# Side-chain preferences of a minibinder against an Asgard HxlR-type protein

The target is an HxlR-type helix-turn-helix domain protein from the Asgard archaea. Its site spans helices, loops and strands, mixing hydrophobic and charged surface.

Target sequence: MTGRTKEDVERCPVFAASRILGKRWSILIIQVLLRPEAIIGMRFNDLHKELSWISPKVLTQRLRELQESGIISRDVDASSIPPKVWYTLTEKGRDLGPTLETMQAWGMKHGGRVVAVCLSKGFEHCHECQH

Starting minibinder, 85 residues: HHERERERERERRDEEELEKIVKLMERLLRRYGDVITEWQRRDVREVIEYAKKHGISAQRARHLLKKFEKMFRQAERERRRRRRQ

This is the structural model for those sequences.
């Protein structure tokens, strides 16, 4: 027993970050959106192509959760029919960049036999990543 | 044959419009860059750099320009309010 209440732990900055980053695939979605081309936004299909093993339903749910957490912005351009939807990182989301870089470095060093995947290109480009 | 020519002409118009929009974004950043945060300036610069290097659709560029204009107007209102205090 740690001597801390649930309320004490819920105020911990590390715990707060873990609630966002700990959801399945959320880290990988954020990493794709950190890529240079994502600065102008990414369409759902572009994101799904980079994360093709994730079902469209699950990807939709994770994007909704990230938006609700203030990590991404869903930008609707109604000037076309049908409207185009673009996903971009918010300032809060982009501030996770250094954190994820450190996590990636740790994983490359200590990931054991699991080969680190270059998230800048998605999993279908694993043969292009050096380890 | 005529459809190919119309397509090329439309692409040329789109490219010319993109160049104009990028120049407008650059002017906004130069003239009003001091009213937004360094984070926001970096984002605007990165959009400009990406658009110049790789090209983006004129439609996407127009939408991004509108978003930046709104951001600059909002920041200028904040600066004016602070000066009165």
């Amino acid at each position: 027993m740690t001597g801390r209440t649930k309320e004490d732990v819920e105020r911990c900055p590390v715990f707060a970050a873990s609630r966002i980053l700990g959801k399945r695939w959320s880290i990988l979605i954020i990493q794709v959106l950190l890529r240079p081309e994502a600065i102008i936004g990414m369409r759902f299909n572009d994101l799904h192509k980079e994360l093709s093993w994730i079902s469209p339903k699950v990807l939709t749910q994770r994007l909704r959760e990230l938006q609700e957490s203030g990590i991404i912005s869903r930008d609707v351009d109604a000037s076309s029919i049908p409207p185009k939807v673009w996903y971009t990182l918010t300032e809060k989301g982009r501030d996770l960049g250094p954190t994820l870089e450190t996590m990636q470095a740790w994983g490359m060093k200590h990931g054991g036999r699991v080969v680190a995947v270059c998230l800048s290109k998605g999993f279908e480009h694993c043969h292009e990543c050096q380890h | 044959h005529h459809e190919r020519e119309r397509e090329r002409e439309r692409e040329r118009r789109d490219e010319e419009e993109l160049e104009k929009i990028v120049k407008l974004m650059e002017r906004l950043l130069r003239r009003y860059g001091d009213v937004i945060t360094e984070w926001q300036r970096r984002d605007v610069r990165e959009v400009i750099e990406y658009a110049k290097k790789h090209g983006i659709s004129a439609q996407r560029a127009r939408h991004l320009l509108k978003k930046f204009e709104k951001m600059f107007r909002q920041a200028e209102r904040e600066r004016r309010r602070r000066r009165r205090q």

Binder helix 2 lies against target Ile39 and Arg94, while helix 3 faces target Ile40 and the strands bearing Asp75, Asp77 and Trp86. All structures and effects described here are predictions, untested by experiment. Each mutant is built on and compared with the baseline, the best binder design so far.

## The Ile39–Ile40 patch and neighbouring strands

Tyr50Glu replaces a helix 2 ring that rests on target Pro36, Glu37, Ile39 and Ile40. Computed binding goes down sharply, and no reliable pose emerges. The starting design may depend on the ring's broad coverage.

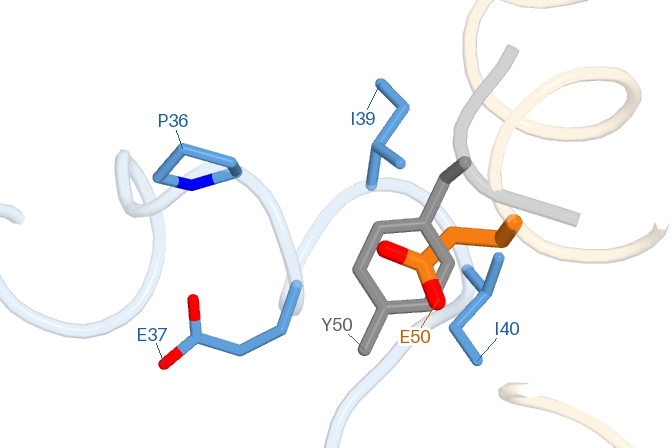
Tyr50Glu overlaid on the baseline pose, with the old side chain gray, the new one orange, and target Pro36, Glu37, Ile39 and Ile40 blue. In every panel, a dashed line is a polar contact in that particular model; a bond that most other predictions lack is treated as absent in the text.

On helix 3, Leu64Tyr alters a residue packed against target Ile40. The result is a large fall in computed binding. The binder cannot be placed with confidence, perhaps because a larger, hydroxyl-bearing ring fits this hydrophobic contact poorly.

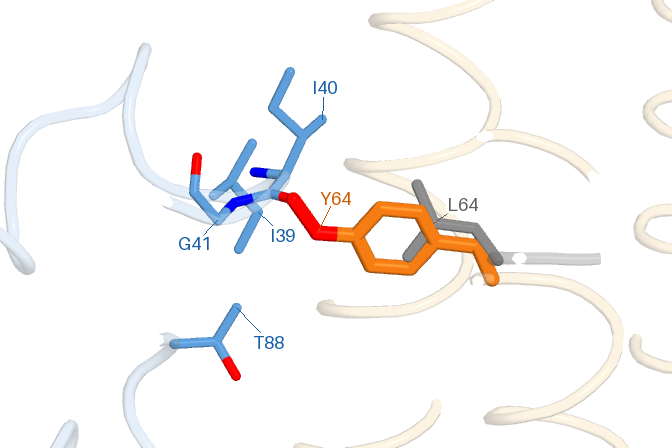
Leu64Tyr beside target Ile39, Ile40, Gly41 and Thr88.

Val47Thr puts a hydroxyl where helix 2 meets target Ile39. Computed binding holds about level, and valine stays. Threonine only grazes target Ile39 and Ile40, and binder Lys67 loses its packing against target Asp75, but the similar branched shape probably limits the disturbance.

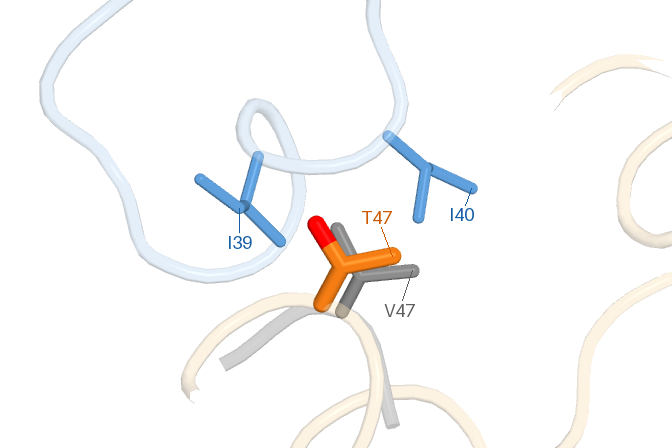
Val47Thr beside target Ile39 and Ile40.

Arg60Ile changes a helix 3 residue with three target partners: a hydrogen bond to the Ile40 backbone, a salt bridge to Asp75 and packing against Trp86. Computed binding drops steeply, leaving no credible pose. Isoleucine's side chain can make neither polar interaction, a likely cause.

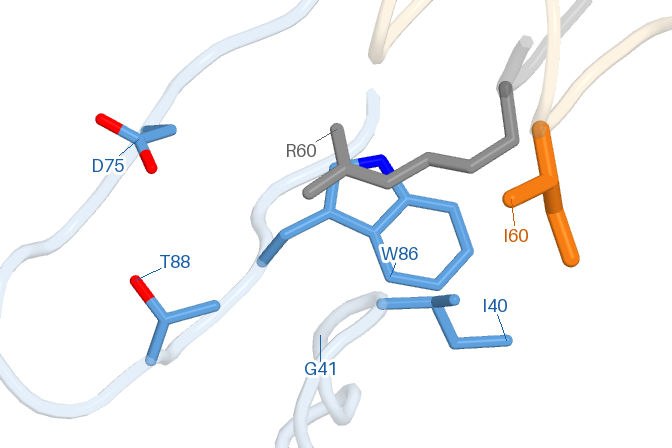
Arg60Ile among target Ile40, Asp75 and Trp86.

Further along helix 3, Lys67Tyr replaces a lysine that lies against target Asp75 and pairs with its charge. Computed binding goes far down. The pose becomes uncertain, suggesting that a neutral ring cannot stand in for the salt bridge.

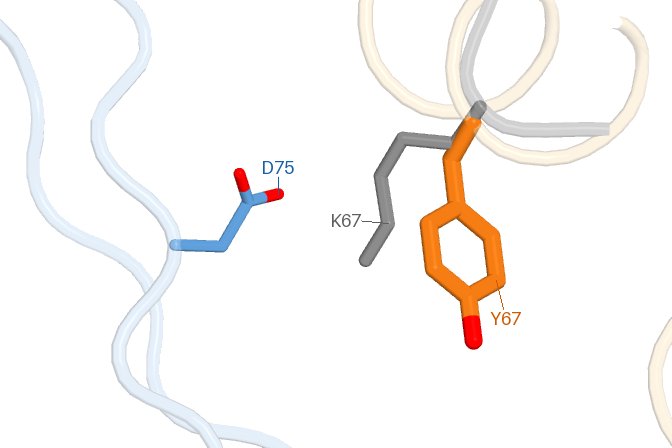
Lys67Tyr overlaid on the baseline pose near target Asp75.

Tyr50Leu offers an aliphatic substitute for the ring covering target Pro36, Glu37, Ile39 and Ile40. A large loss of computed binding follows, with no dependable pose. In this background, hydrophobicity alone seems unable to replace tyrosine's reach.

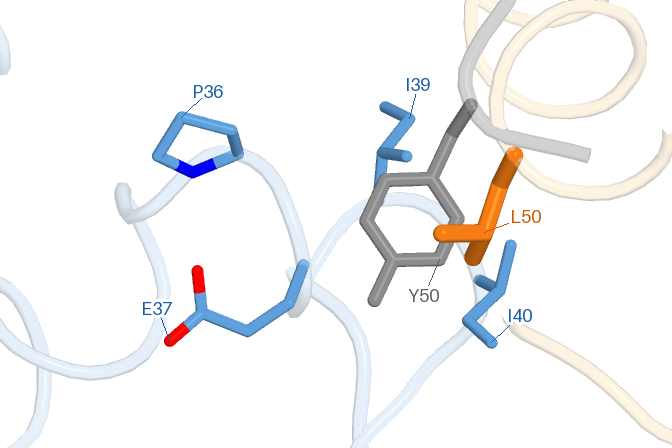
Tyr50Leu overlaid on the baseline pose near target Pro36, Glu37, Ile39 and Ile40.

Arg60Val shortens the side chain linking target Ile40, Asp75 and Trp86. Computed binding falls heavily, and the complex is poorly defined. Like isoleucine, valine presumably lacks the length and polar groups to join these partners.

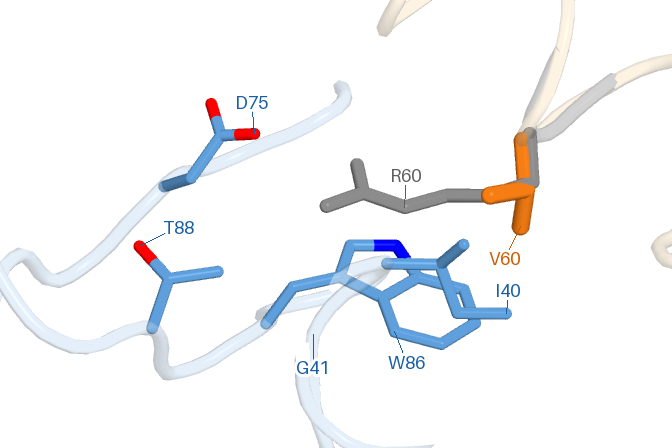
Arg60Val overlaid on the baseline pose near target Ile40, Asp75 and Trp86.

## The periphery of the interface

Ser57Pro lies in the loop before helix 3, where serine makes no lasting target contact. Computed binding goes up, and this mutant becomes the baseline. Proline makes no lasting contact either, but binder Arg60 gains packing on target Ile40, while Tyr50 loses its own and Asp43 loses its salt bridge to target Arg94. Proline may stiffen the loop and adjust how the helices sit.

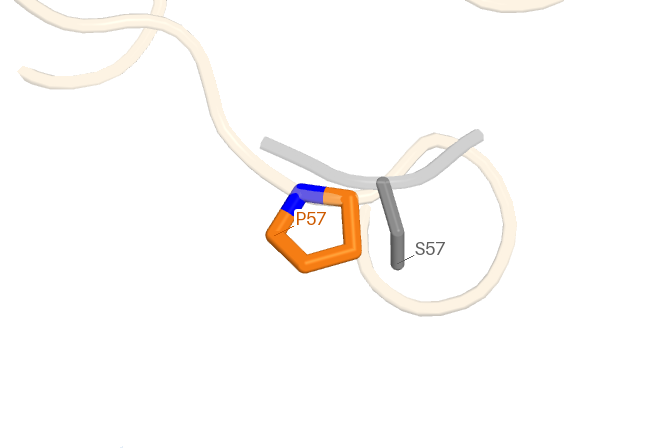
Ser57Pro, with no target residue near enough to draw.

Arg73Lys exchanges basic residues at a helix 3 position without persistent target contact. Computed binding scarcely moves, so the baseline stands. Lysine likewise finds no partner, as expected of a conservative replacement outside the interface.

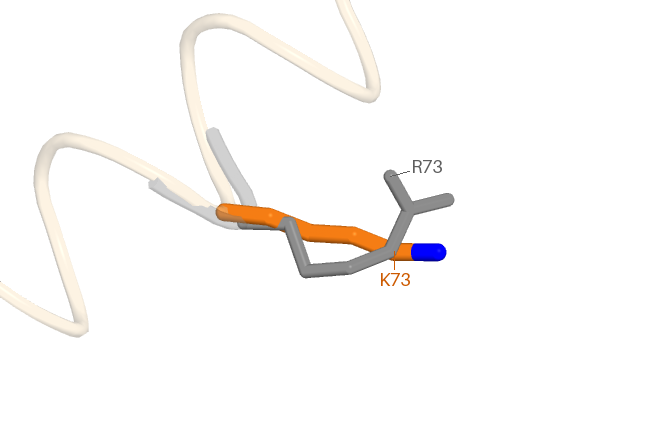
Arg73Lys, with no target residue in drawing range.

## Helix 2 and the adjoining loop

The next mutant combines Glu15Arg, Trp39Phe, Tyr50Glu and Arg73Lys. In the baseline, Trp39 touches target Thr90 and Glu91, Tyr50 covers target Pro36, Glu37 and Ile39, and the other two lack steady contacts. Computed binding rises, and all four replacements are carried forward. Phe39 rests on target Glu91 and Arg94, Glu50 on target Glu37 and Ile39, and binder Asp43 regains its salt bridge. Tyr50Glu, damaging earlier, is thus tolerated in this new background. The contacts do not explain why, and no single replacement can take the credit.

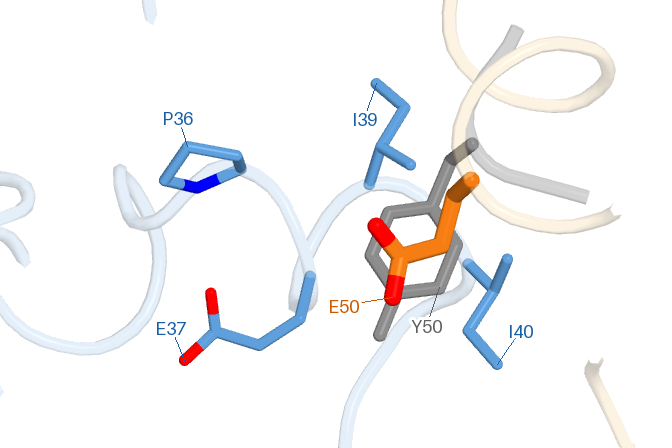
Tyr50Glu beside target Pro36, Glu37, Ile39 and Ile40.

Phe39Tyr, Arg42Glu, Glu50Leu and Leu64Phe arrive together. Beforehand, Phe39 touches target Glu91 and Arg94, Arg42 sits near that same positive arginine, Glu50 meets target Glu37 and Ile39, and Leu64 meets target Ile40. Computed binding goes down a long way. Tyr39 hydrogen-bonds to target Arg94, Glu42 has no steady partner, Leu50 touches target Glu37 and Ile40, and Phe64 stays on Ile40. Losses elsewhere may outweigh the relieved repulsion: binder Glu46 gives up its salt bridge to target Arg94, and Gln59 its hold on target Lys84.

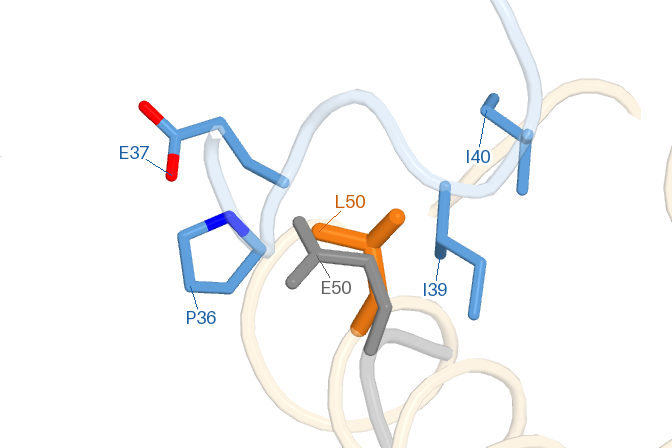
Glu50Leu beside target Pro36, Glu37, Ile39 and Ile40.

Ile56Arg places a charge on the loop residue that leans on target Ile40. The mutant shows far lower computed binding. Arginine merely brushes target Glu37, and although binder Glu50 and Pro57 gain packing on target Ile40 and Trp86 respectively, Gln59 loses hydrogen bonds to target Asp77, Ser80 and Lys84. The isoleucine may help keep helix 3 aligned.

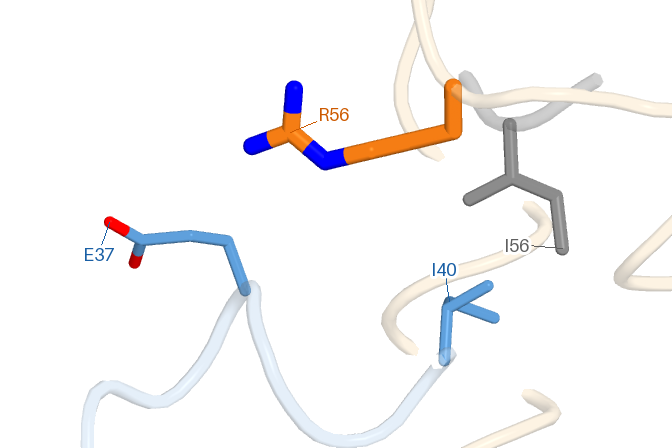
Ile56Arg beside target Glu37 and Ile40.

Another mutant carries Val35Ile, Asp43Asn, Glu46Leu and Glu50Tyr. Val35 has no regular target partner, Asp43 and Glu46 both pair with target Arg94, Glu46 also touches target Ile39, and Glu50 meets target Glu37 and Ile39. Computed binding is essentially unchanged, and the baseline is retained. Ile35 stays clear, Asn43 skims target Ile39, Leu46 packs against it, and Tyr50 adds target Pro36. Either the two salt bridges contribute little or the new packing offsets their loss.

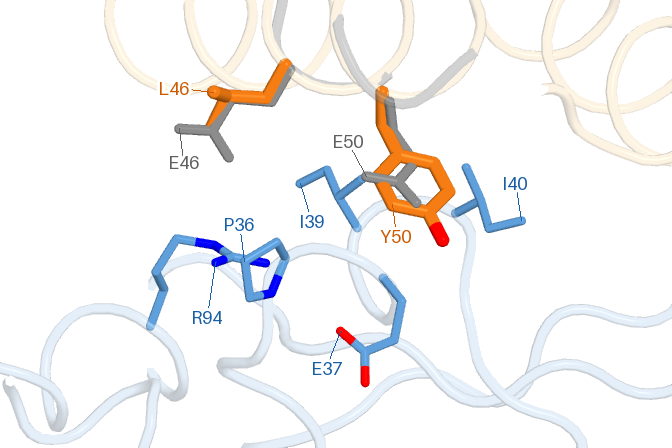
Glu50Tyr and Glu46Leu with target Pro36, Glu37, Ile39, Ile40 and Arg94.

## Helix 3 and the acidic strand

His63Lys replaces a ring that hydrogen-bonds to target Asp75 and lies against Asp77. Computed binding plunges, and no trustworthy pose remains. Although positive charge might seem suited to these aspartates, histidine's shape and bonding geometry apparently matter more.

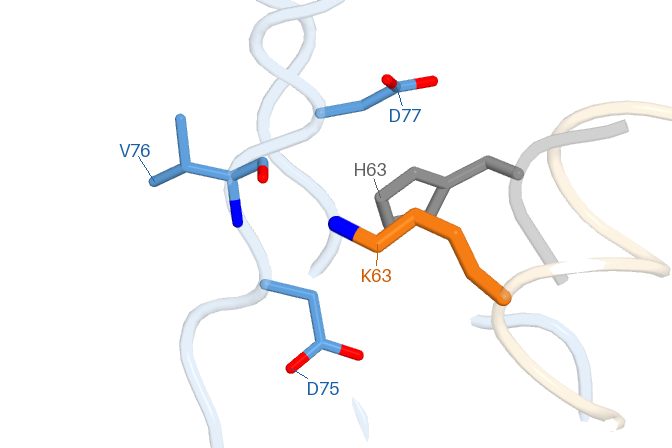
His63Lys beside target Asp75, Val76 and Asp77.

Phe39Tyr, Asp43Pro, Arg60Lys and Leu64Phe together alter both contacting helices. On the target, the original residues respectively engage Glu91 and Arg94; Arg94 alone; Ile40, Asp75 and Trp86; and Ile40 alone. Computed binding goes down severely, without a convincing pose. Proline may distort helix 2, and lysine lacks arginine's forked hydrogen-bonding group, but the effects cannot be separated.

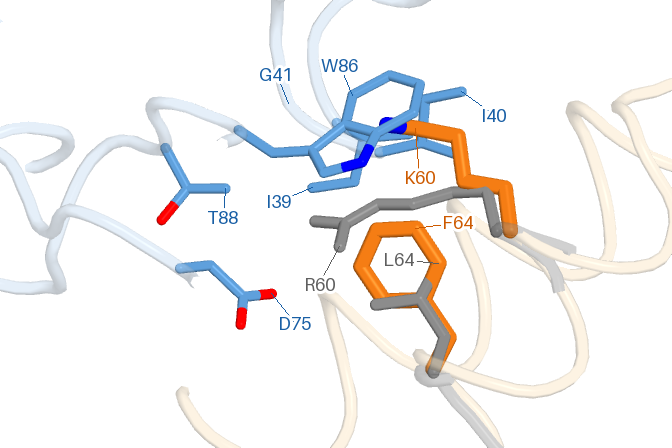
Arg60Lys and Leu64Phe overlaid on the baseline pose near target Ile40, Asp75 and Trp86.

Val47Phe, Arg60Lys, Leu64Gln and Lys67Met form the next combination. Val47 and Leu64 cover target Ile39 and Ile40 respectively, Arg60 spans target Ile40, Asp75 and Trp86, and Lys67 pairs with target Asp75. Here computed binding is much reduced, and the binder's placement is unresolved. Crowding, polarity against a hydrophobic patch and weakened charge pairing are all plausible contributors.

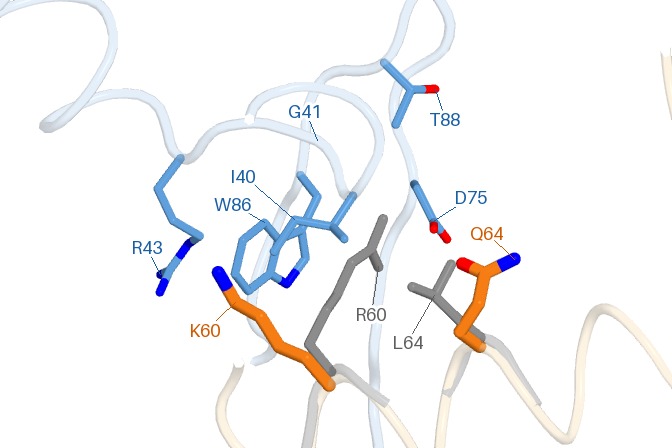
Arg60Lys and Leu64Gln overlaid on the baseline pose near target Ile40, Asp75 and Trp86.

## The flanks of the isoleucine pair

Asp43Tyr replaces a helix 2 salt-bridge partner of target Arg94. Computed binding goes up, giving a new baseline. Tyr43 packs against target Ile39, while target Arg94 is no longer paired with binder Glu46 or close to binder Arg42. Added hydrophobic coverage, perhaps helped by reduced repulsion, appears worth more than the salt bridges.

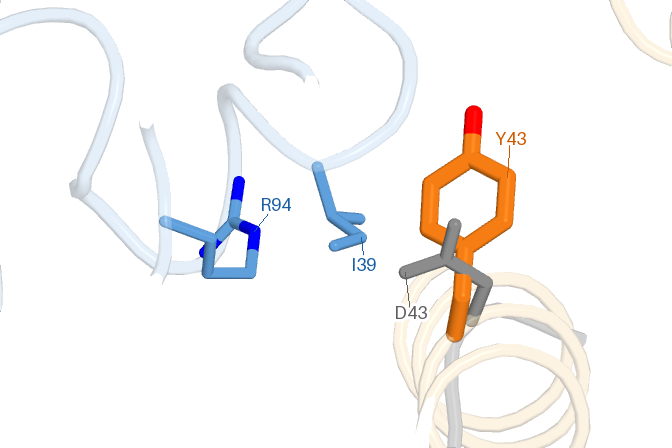
Asp43Tyr with target Ile39 and Arg94.

Arg60Tyr introduces a ring where arginine engages target Ile40, Asp75 and Trp86. Computed binding declines steeply. Tyrosine keeps the backbone hydrogen bond and the Trp86 contact but loses the Asp75 salt bridge and Ile40 packing. Binder Gln59 also releases target Asp77 and Lys84. Arginine's combination of charge, reach and hydrogen bonding seems hard to reproduce.

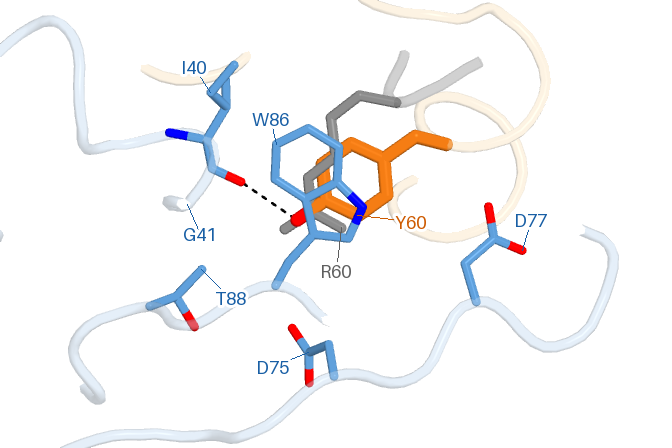
Arg60Tyr among target Ile40, Asp75, Asp77 and Trp86.

## The interface as a whole

The best design is the Asp43Tyr mutant, which also retains Glu15Arg, Trp39Phe, Tyr50Glu, Ser57Pro and Arg73Lys. Its computed binding is far above that of the start, and its interface is confidently predicted.

Final sequence: HHERERERERERRDREELEKIVKLMERLLRRYGDVITEFQRRYVREVIEEAKKHGIPAQRARHLLKKFEKMFKQAERERRRRRRQ

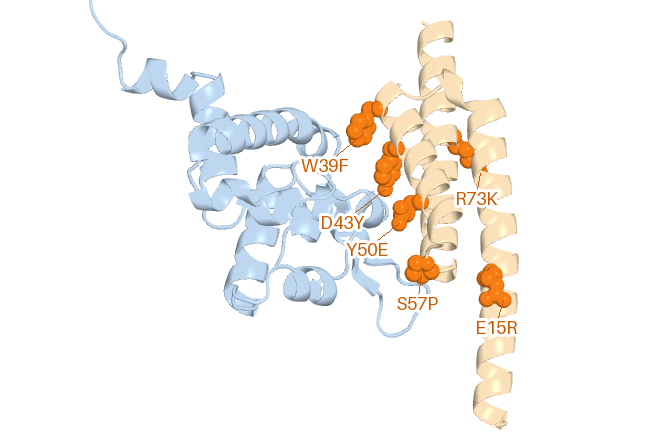
The final complex, with the target pale blue, the binder pale orange and side chains that differ from the start as orange spheres.

The predictions favor a precise polar face on binder helix 3: arginine at 60, histidine at 63 and lysine at 67 around target Asp75, with Gln59 hydrogen-bonding to target Asp77, Ser79, Ser80 and Lys84. They also favor hydrophobic cover for the target's isoleucines, with aliphatic binder residues 56 and 64 on Ile40, and tyrosine at 43 and a small branched residue at 47 on Ile39. Proline suits loop position 57. Salt bridges to target Arg94 appear dispensable, and the preference at binder position 50 depends on the surrounding sequence. The models argue against replacing Arg60, exchanging His63 for lysine, neutralizing Lys67, or bringing charge at 56 or a bulky ring at 64 against target Ile40.